Biochemist: The target is a DUF2622 domain-containing protein from Burkholderiaceae, or possibly one domain of it: MESFLVRVELHGAADDDYEALHVQMAVFGFWRTITDTKGVTYELPPATYWGQSQYGTSRVVDFAHAACSIVGRRASIVASLTADTWFNGLKRV

The starting binder is a nanobody, numbered sequentially: QVQLVESGGGLVQPGGSLRLSCAASGFTFSDYVMNWYRQVPGQGLEWVTSIFPDGFILYADSVKGRFTVSRDNPKSTVSLQMNSLKPEDTGVYYCMAALLSDGGNKHWGQGTQVTVSS

In silico complex, binder last:
Amino acid sequence: MESFLVRVELHGAADDDYEALHVQMAVFGFWRTITDTKGVTYELPPATYWGQSQYGTSRVVDFAHAACSIVGRRASIVASLTADTWFNGLKRV
Amino acid sequence: QVQLVESGGGLVQPGGSLRLSCAASGFTFSDYVMNWYRQVPGQGLEWVTSIFPDGFILYADSVKGRFTVSRDNPKSTVSLQMNSLKPEDTGVYYCMAALLSDGGNKHWGQGTQVTVSS
């Protein structure tokens, strides 16, 4: 299992579209939150997702594309395999 | 012309089984993620399962272990085997095709009714 950070920009979207996207991304195992090594959970920046997959970045992009298709929007998507993730300034959930 | 036609719905008792089928035409079926959704009365559409062009499958937690999706690319069909049916599985089941590479290109069927009741 590898960890991935995914950023999605829906084209021409309203706030409700992003809410629907968050639900579908979570169904595919990609969450709007990240949990630190002490078990504290934080909200990621807008339309940024964290998740694990046994598949590579191209398949992770496929998952995000499928989620956007379900919402009904075209999107710009970037997925990165992460070896180490550091963050600051995130809101604790 | 693009067409998705669902079939196999009906009335069944709790614990029973149904097999839904969705026949596709008018597009390159092997390029699409095939999806099943259900409309529960009084609620929005609920995602049930997705099957990718290469056969990779995702299930909603509420149906995992009871439902099995499959696709036959040469015949342009997707099927949903539903076992151990519960009253909460009642709804209109829709087949939906979403182009993997373009989020704006999707097609819906007209739906088939599934009713789980004594």

Structural biologist: All structures and outcomes here are computed, and none has been checked by experiment.

Biochemist: What do A98->Y and G103->N do in the binder's CDR3?

Structural biologist: They are predicted to be deleterious. A98 rests on target S69, and G103 grazes target C68, S69, G72 and R73. The variant has no reliable pose. Either larger side chain may crowd this patch.

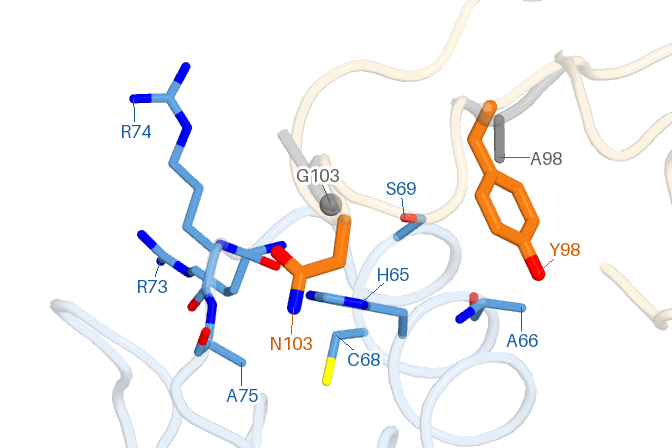
A98->Y and G103->N laid onto the earlier pose near target S69 and R73, with old side chains gray, new ones orange and target residues blue. In every panel, a dashed line is a polar contact in that particular model; the description keeps to bonds found in a majority of the models.

Biochemist: And F56->Q in CDR2 with K106->Q in CDR3?

Structural biologist: This variant is less likely to bind, by the model. F56 packs against target Y55 and F63, while K106 hydrogen-bonds to the backbone of target I70. The glutamine variant cannot be placed with confidence. Losing the aromatic ring or the lysine's charge could be responsible.

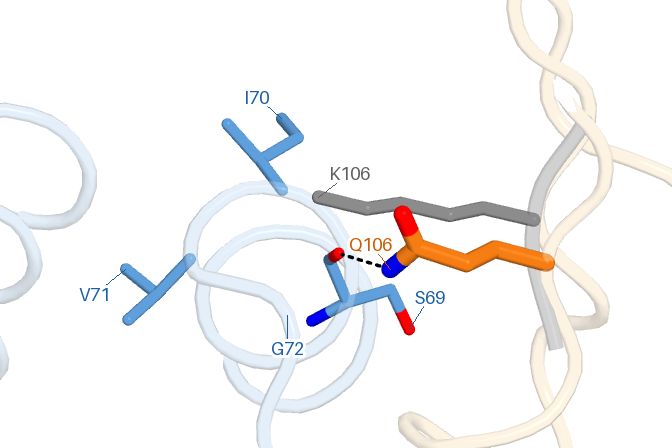
K106->Q beside target I70 and V71.

Biochemist: What about M96->V in CDR3?

Structural biologist: It is predicted to be neutral, so M96 stays. Methionine reaches target I70, whereas the shorter valine makes no consistent contact. That packing appears to contribute little.

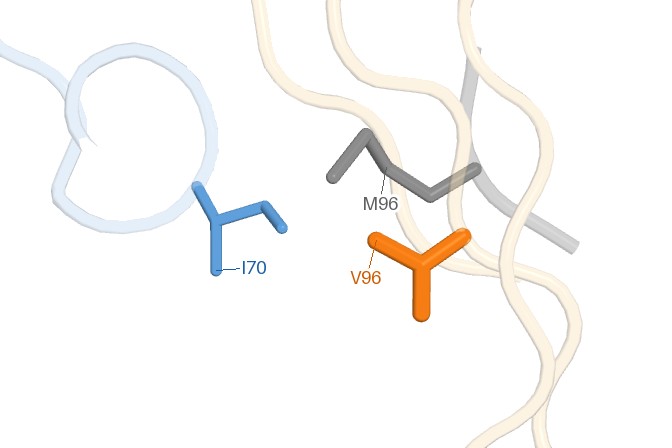
M96->V and target I70.

Biochemist: How about V33->L in CDR1 with L99->N in CDR3?

Structural biologist: The pair is predicted to be strongly beneficial and becomes the baseline. V33 has no stable contact, but the longer leucine reaches the hydrophobic target residues A66 and I70. L99 only brushes target S69, while N99 makes a backbone hydrogen bond to it. Binder N35, L58 and K106 also gain packing on target I70, F63 and V71, respectively. The fit seems closer overall, though neither mutation can take the credit alone.

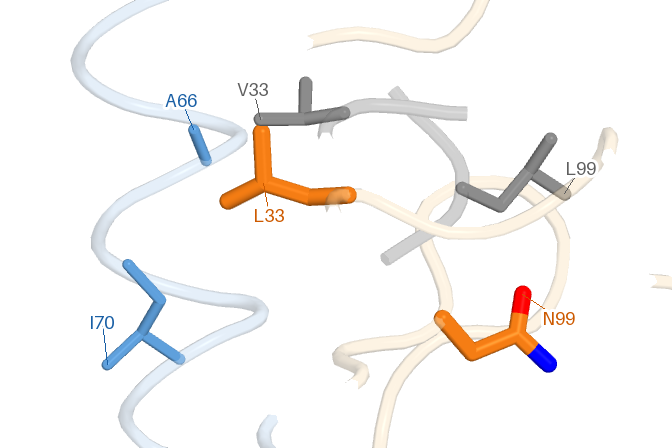
V33->L and L99->N, with target A66 and I70.

Biochemist: What comes of F52->L in CDR2 and G104->S in CDR3?

Structural biologist: Binding becomes less likely, by the model. F52 packs against target D62 and A66, and leucine keeps only D62. S104 turns glycine's light contact with target G72 into a hydrogen bond between backbones. That bond may not repay the lost ring, or the loop may need its glycine.

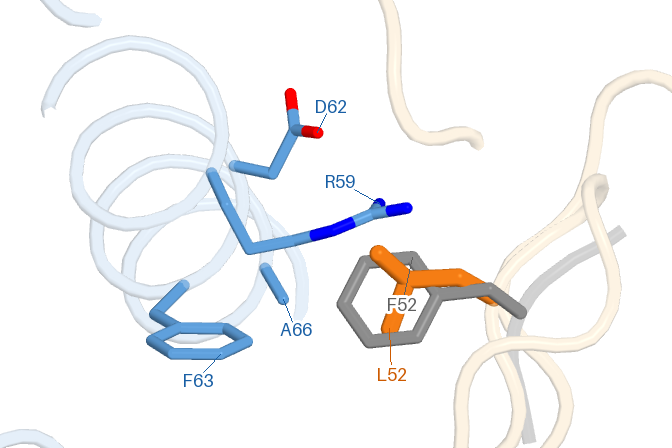
F52->L near target D62, F63 and A66.

Biochemist: Suppose CDR2 takes F52->D and D54->E.

Structural biologist: The predicted effect is severely deleterious. The baseline has F52 against target D62 and A66, and a salt bridge from D54 to target R59, but the variant has no dependable pose. Aspartate would put a negative charge beside the acidic D62, and the longer glutamate might misalign the bridge.

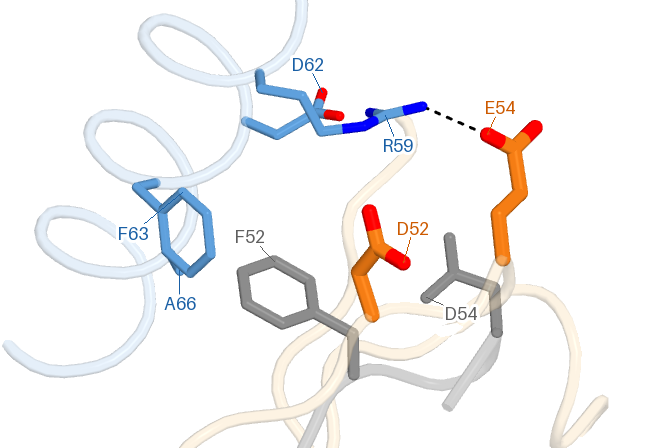
F52->D and D54->E near target R59 and D62.

Biochemist: And A98->V by itself in CDR3?

Structural biologist: It is predicted to be beneficial and joins the baseline. Both residues pack against target S69 and I70, and valine's two extra carbons plausibly fill the space better. The contacts alone don't explain the gain, since L33 loses its packing on target A66, N35 its packing on target I70, and N99 its bond to target S69.

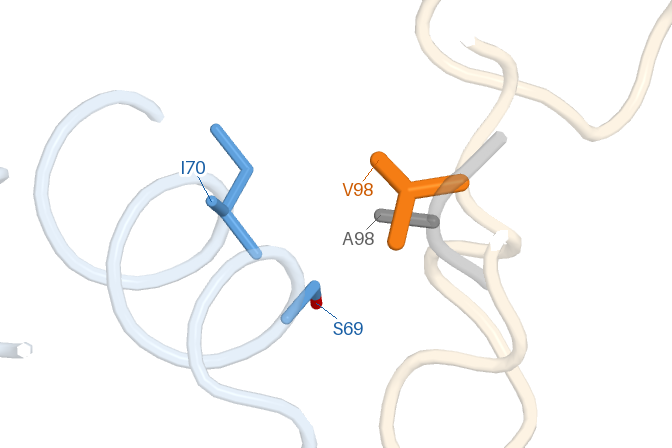
A98->V against target S69 and I70.

Biochemist: What happens with F52->W in CDR2 and N105->T in CDR3?

Structural biologist: The variant is more likely to bind, by the model, and both mutations carry forward. F52 lies against target D62, F63 and A66. Tryptophan keeps the last two and trades the acidic D62 for target F28, a better partner for a broad aromatic ring. Neither residue at binder position 105 makes steady contact, so tryptophan is the likelier cause, although it is not isolated.

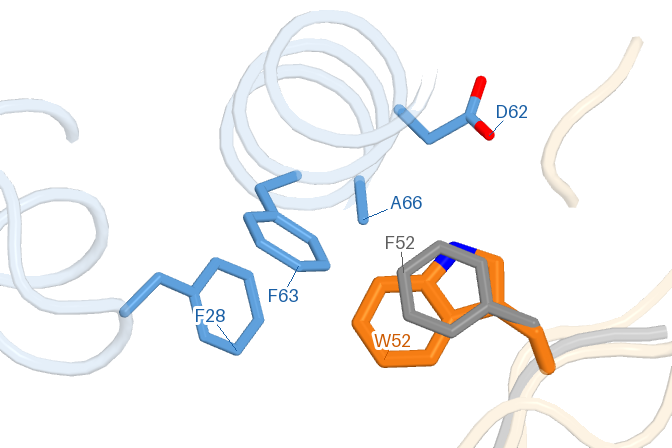
F52->W among target F28, D62, F63 and A66.

Biochemist: How do L100->F and D102->Q in CDR3 fare?

Structural biologist: Together they are predicted to be deleterious. L100 packs against target A66 and makes a backbone hydrogen bond to target H65. Phenylalanine packs against both but lacks the bond. D102 and Q102 each just skim target R74, and binder Y37 gains a hydrogen bond to target Q24. The missing backbone bond or the loss of negative charge near R74 may outweigh that gain.

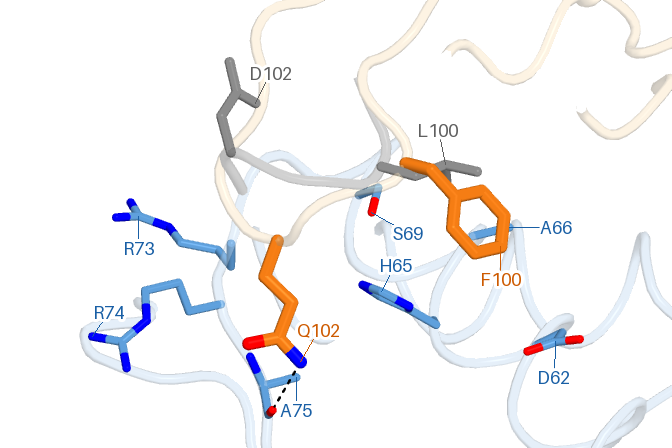
L100->F and D102->Q near target H65, A66 and R74.

Biochemist: Then L33->I in CDR1?

Structural biologist: By the model, it makes binding less likely. In this baseline L33 lightly touches target A66 and I70, and isoleucine touches only A66. The two are the same size, so shape probably matters: isoleucine branches nearer the backbone, as the original valine does.

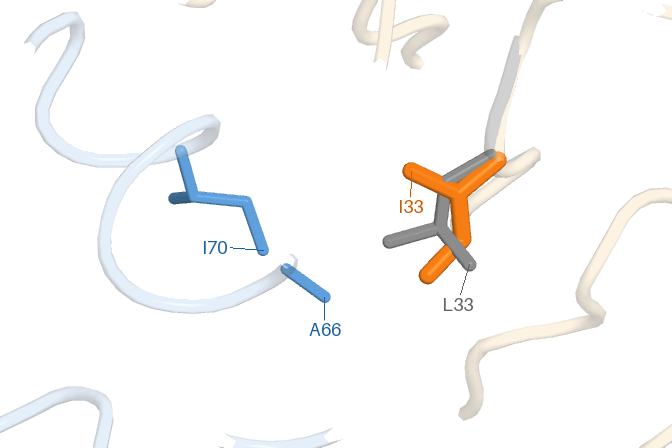
L33->I beside target A66 and I70.

Biochemist: What of V98->Q with S101->R, both in CDR3?

Structural biologist: That combination is predicted to be highly deleterious. Q98 still packs against target S69 and I70, and R101 keeps serine's backbone hydrogen bond to target R74. However, W52 loses target F28 and L100 loses its packing on target A66. The longer glutamine may disturb the fit, and arginine brings positive charge close to R74.

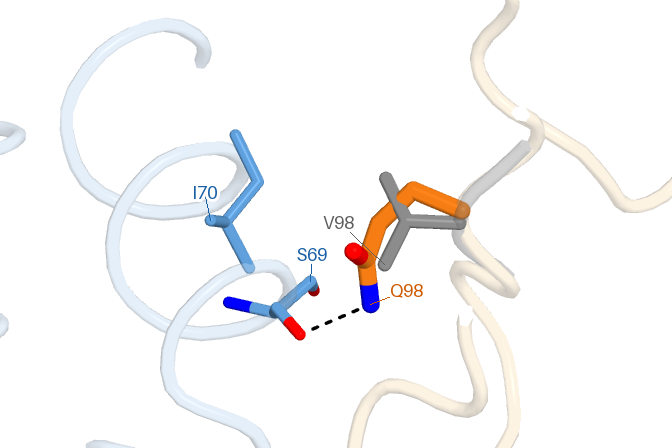
V98->Q against target S69 and I70.

Biochemist: And G103->R with G104->V in CDR3?

Structural biologist: The variant is less likely to bind, by the model. G103 forms a hydrogen bond between its backbone and that of target R73. Arginine instead bonds to target H65 and the A75 backbone, and packs against H65 and R74. V104 packs against target G72, which glycine only grazes. Y37 gains a bond to target Q24, but S101 loses its bond to R74. The added contacts seem not to replace the loop's backbone bonds.

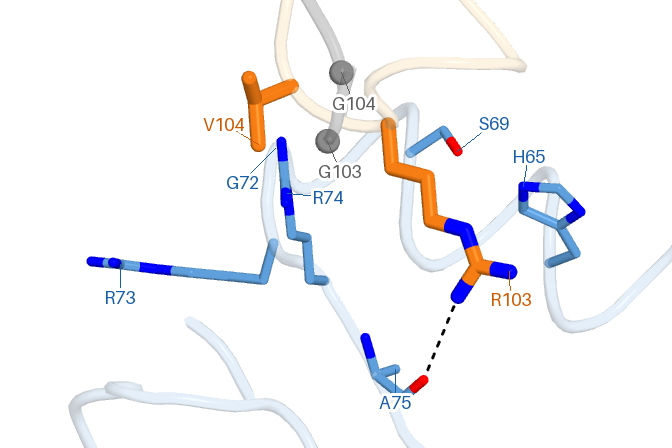
G103->R and G104->V near target H65, G72 and R74.

Biochemist: How does F56->H in CDR2 do with G103->I in CDR3?

Structural biologist: The prediction is that they are deleterious. Histidine keeps phenylalanine's packing on target Y55, R59 and F63, though it is more polar. I103 packs against target S69 and G72 through R74, but glycine's bond to R73 disappears, as does the bond from S101 to R74. A side chain at 103 may hinder the backbone's approach, although histidine could share the blame.

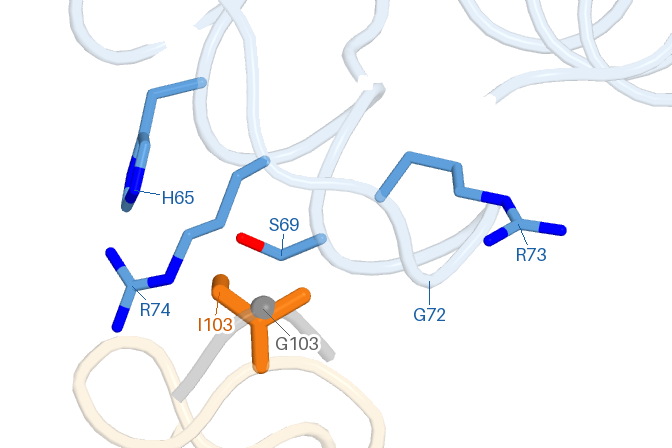
G103->I near target S69, G72, R73 and R74.

Biochemist: What about D54->Y in CDR2 and G104->I in CDR3?

Structural biologist: Binding is less likely with these, by the model. Tyrosine swaps the salt bridge with target R59 for a hydrogen bond to target D62. I104 packs against target R74, where glycine skims S69 and G72. The backbone bond to R74 passes from S101 to D102, and Y37 bonds to target Q24. The lost charge pair and the rearranged loop are both plausible costs.

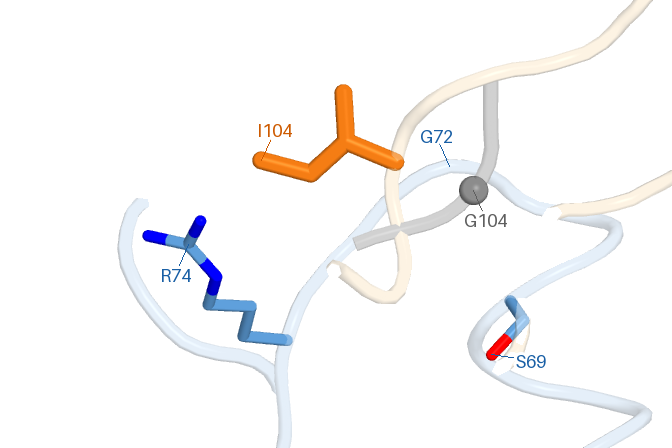
G104->I near target S69, G72 and R74.

Biochemist: And W52->F in CDR2 with V98->I in CDR3?

Structural biologist: They are predicted to be strongly deleterious. Phenylalanine keeps target F63 and A66 but gives up F28 for D62. I98 contacts target S69 and I70 just as valine does. The drop is larger than the gain that came with tryptophan, suggesting that isoleucine's extra carbon also fits poorly, though the contacts don't show it.

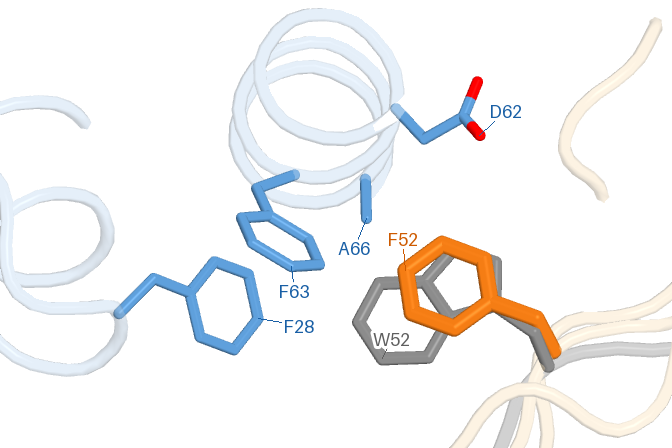
W52->F among target F28, D62, F63 and A66.

Biochemist: What does L33->R do in CDR1?

Structural biologist: It makes binding far less likely, by the model. Leucine sits at the edge of target A66 and I70, and with arginine no credible pose emerges. A long, charged side chain is probably hard to bury against that nonpolar surface.

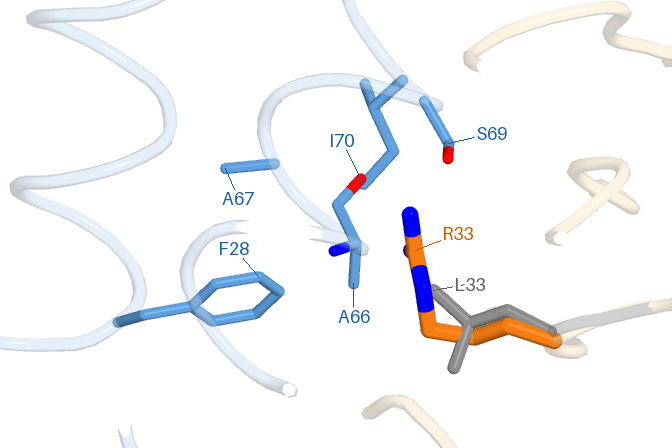
L33->R laid onto the earlier pose near target A66 and I70.

Biochemist: How about V98->Q with G104->L in CDR3?

Structural biologist: A strongly deleterious effect is predicted. Q98 keeps valine's packing on target I70 and hydrogen-bonds to target S69 and the A66 backbone. L104 makes fuller contact than glycine, packing against target G72 and R73. Meanwhile W52 loses target F28 and A66, and S101 loses its bond to target R74. Both glutamine variants part W52 from F28, hinting that bulk at 98 disturbs neighboring packing.

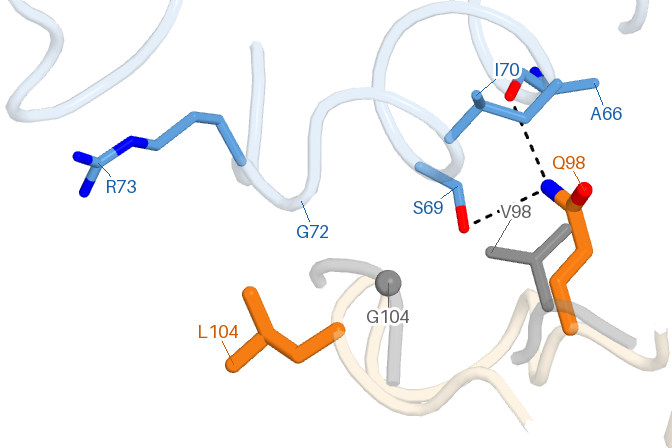
V98->Q and G104->L near target A66, S69, G72 and R73.

Biochemist: And L33->M in CDR1 with V98->E in CDR3?

Structural biologist: This variant is much less likely to bind, by the model, and its pose shifts. M33 leaves target A66 and I70 for H65. E98 gives up valine's packing on I70, packs against H65 and hydrogen-bonds to H65 and S69. Binder W47 moves from target V27 to I70, W52 trades target F28 and F63 for D62, and D102 gains a backbone bond to target R74. The new polar contacts apparently cannot offset the lost hydrophobic packing.

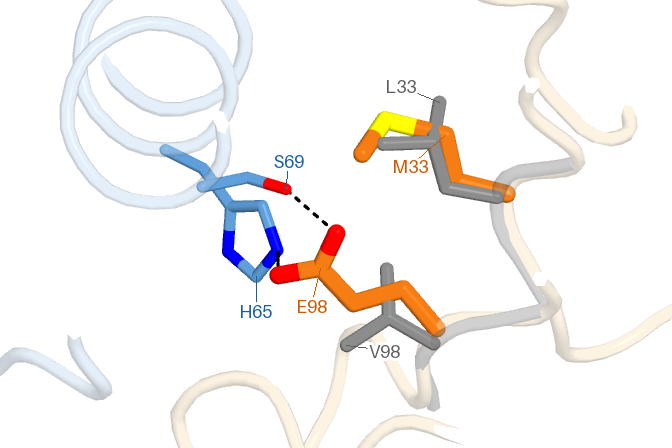
V98->E and L33->M near target H65 and S69, with the old binder laid onto the new pose.

Biochemist: What follows from F56->R in CDR2 and N99->K in CDR3?

Structural biologist: The pair is predicted to be severely deleterious. F56 packs against target Y55, R59 and F63, and N99 just brushes target S69. The variant has no trustworthy pose. Arginine would replace an aromatic ring with positive charge beside R59, though the lysine may contribute too.

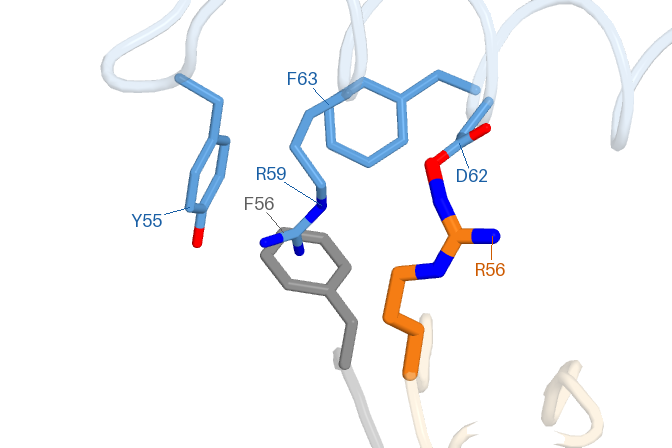
F56->R near target Y55, R59 and F63.

Biochemist: Which design comes out best overall?

Structural biologist: The one carrying V33->L, F52->W, A98->V, L99->N and N105->T. It has a confidently modelled interface and is predicted to be far more likely to bind than the start: QVQLVESGGGLVQPGGSLRLSCAASGFTFSDYLMNWYRQVPGQGLEWVTSIWPDGFILYADSVKGRFTVSRDNPKSTVSLQMNSLKPEDTGVYYCMAVNLSDGGTKHWGQGTQVTVSS

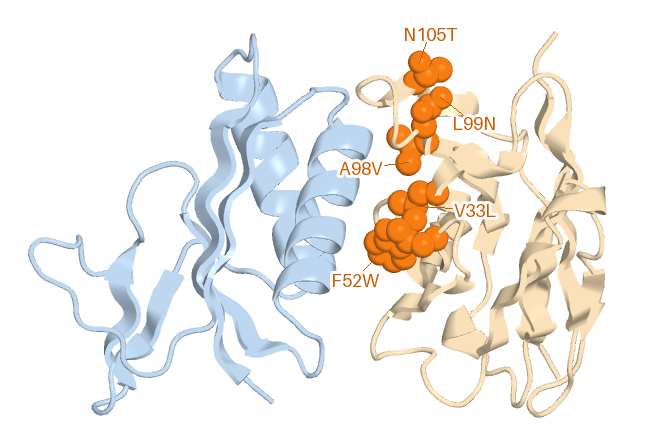
The final complex, with the target pale blue, the binder pale orange and side chains that differ from the start as orange spheres.

Biochemist: So what does this target want from a binder?

Structural biologist: The predictions favor hydrophobic cover for its helical face. Binder W47 lies on target V27 and F28, W52 on F28, F63 and A66, F56 on Y55, R59 and F63, and L58 on F28 and F63. An acidic D54 pairs with target R59. Near target A66, S69 and I70, fit appears to be exacting: leucine is favored at binder position 33, alongside N99, and compact valine at 98. Position 96 tolerates methionine or valine.

CDR3 adds hydrogen bonds involving backbone atoms, from L100 to target H65, S101 to R74, G103 to R73 and K106 to I70. The predictions favor keeping glycine at 103 and 104, though every replacement there comes with a second mutation. They disfavor charge at 33 and, also from paired mutations, smaller or polar residues at 52 and 56, anything larger than valine at 98, and new contacts that cost the salt bridge, aromatic packing or backbone bonds.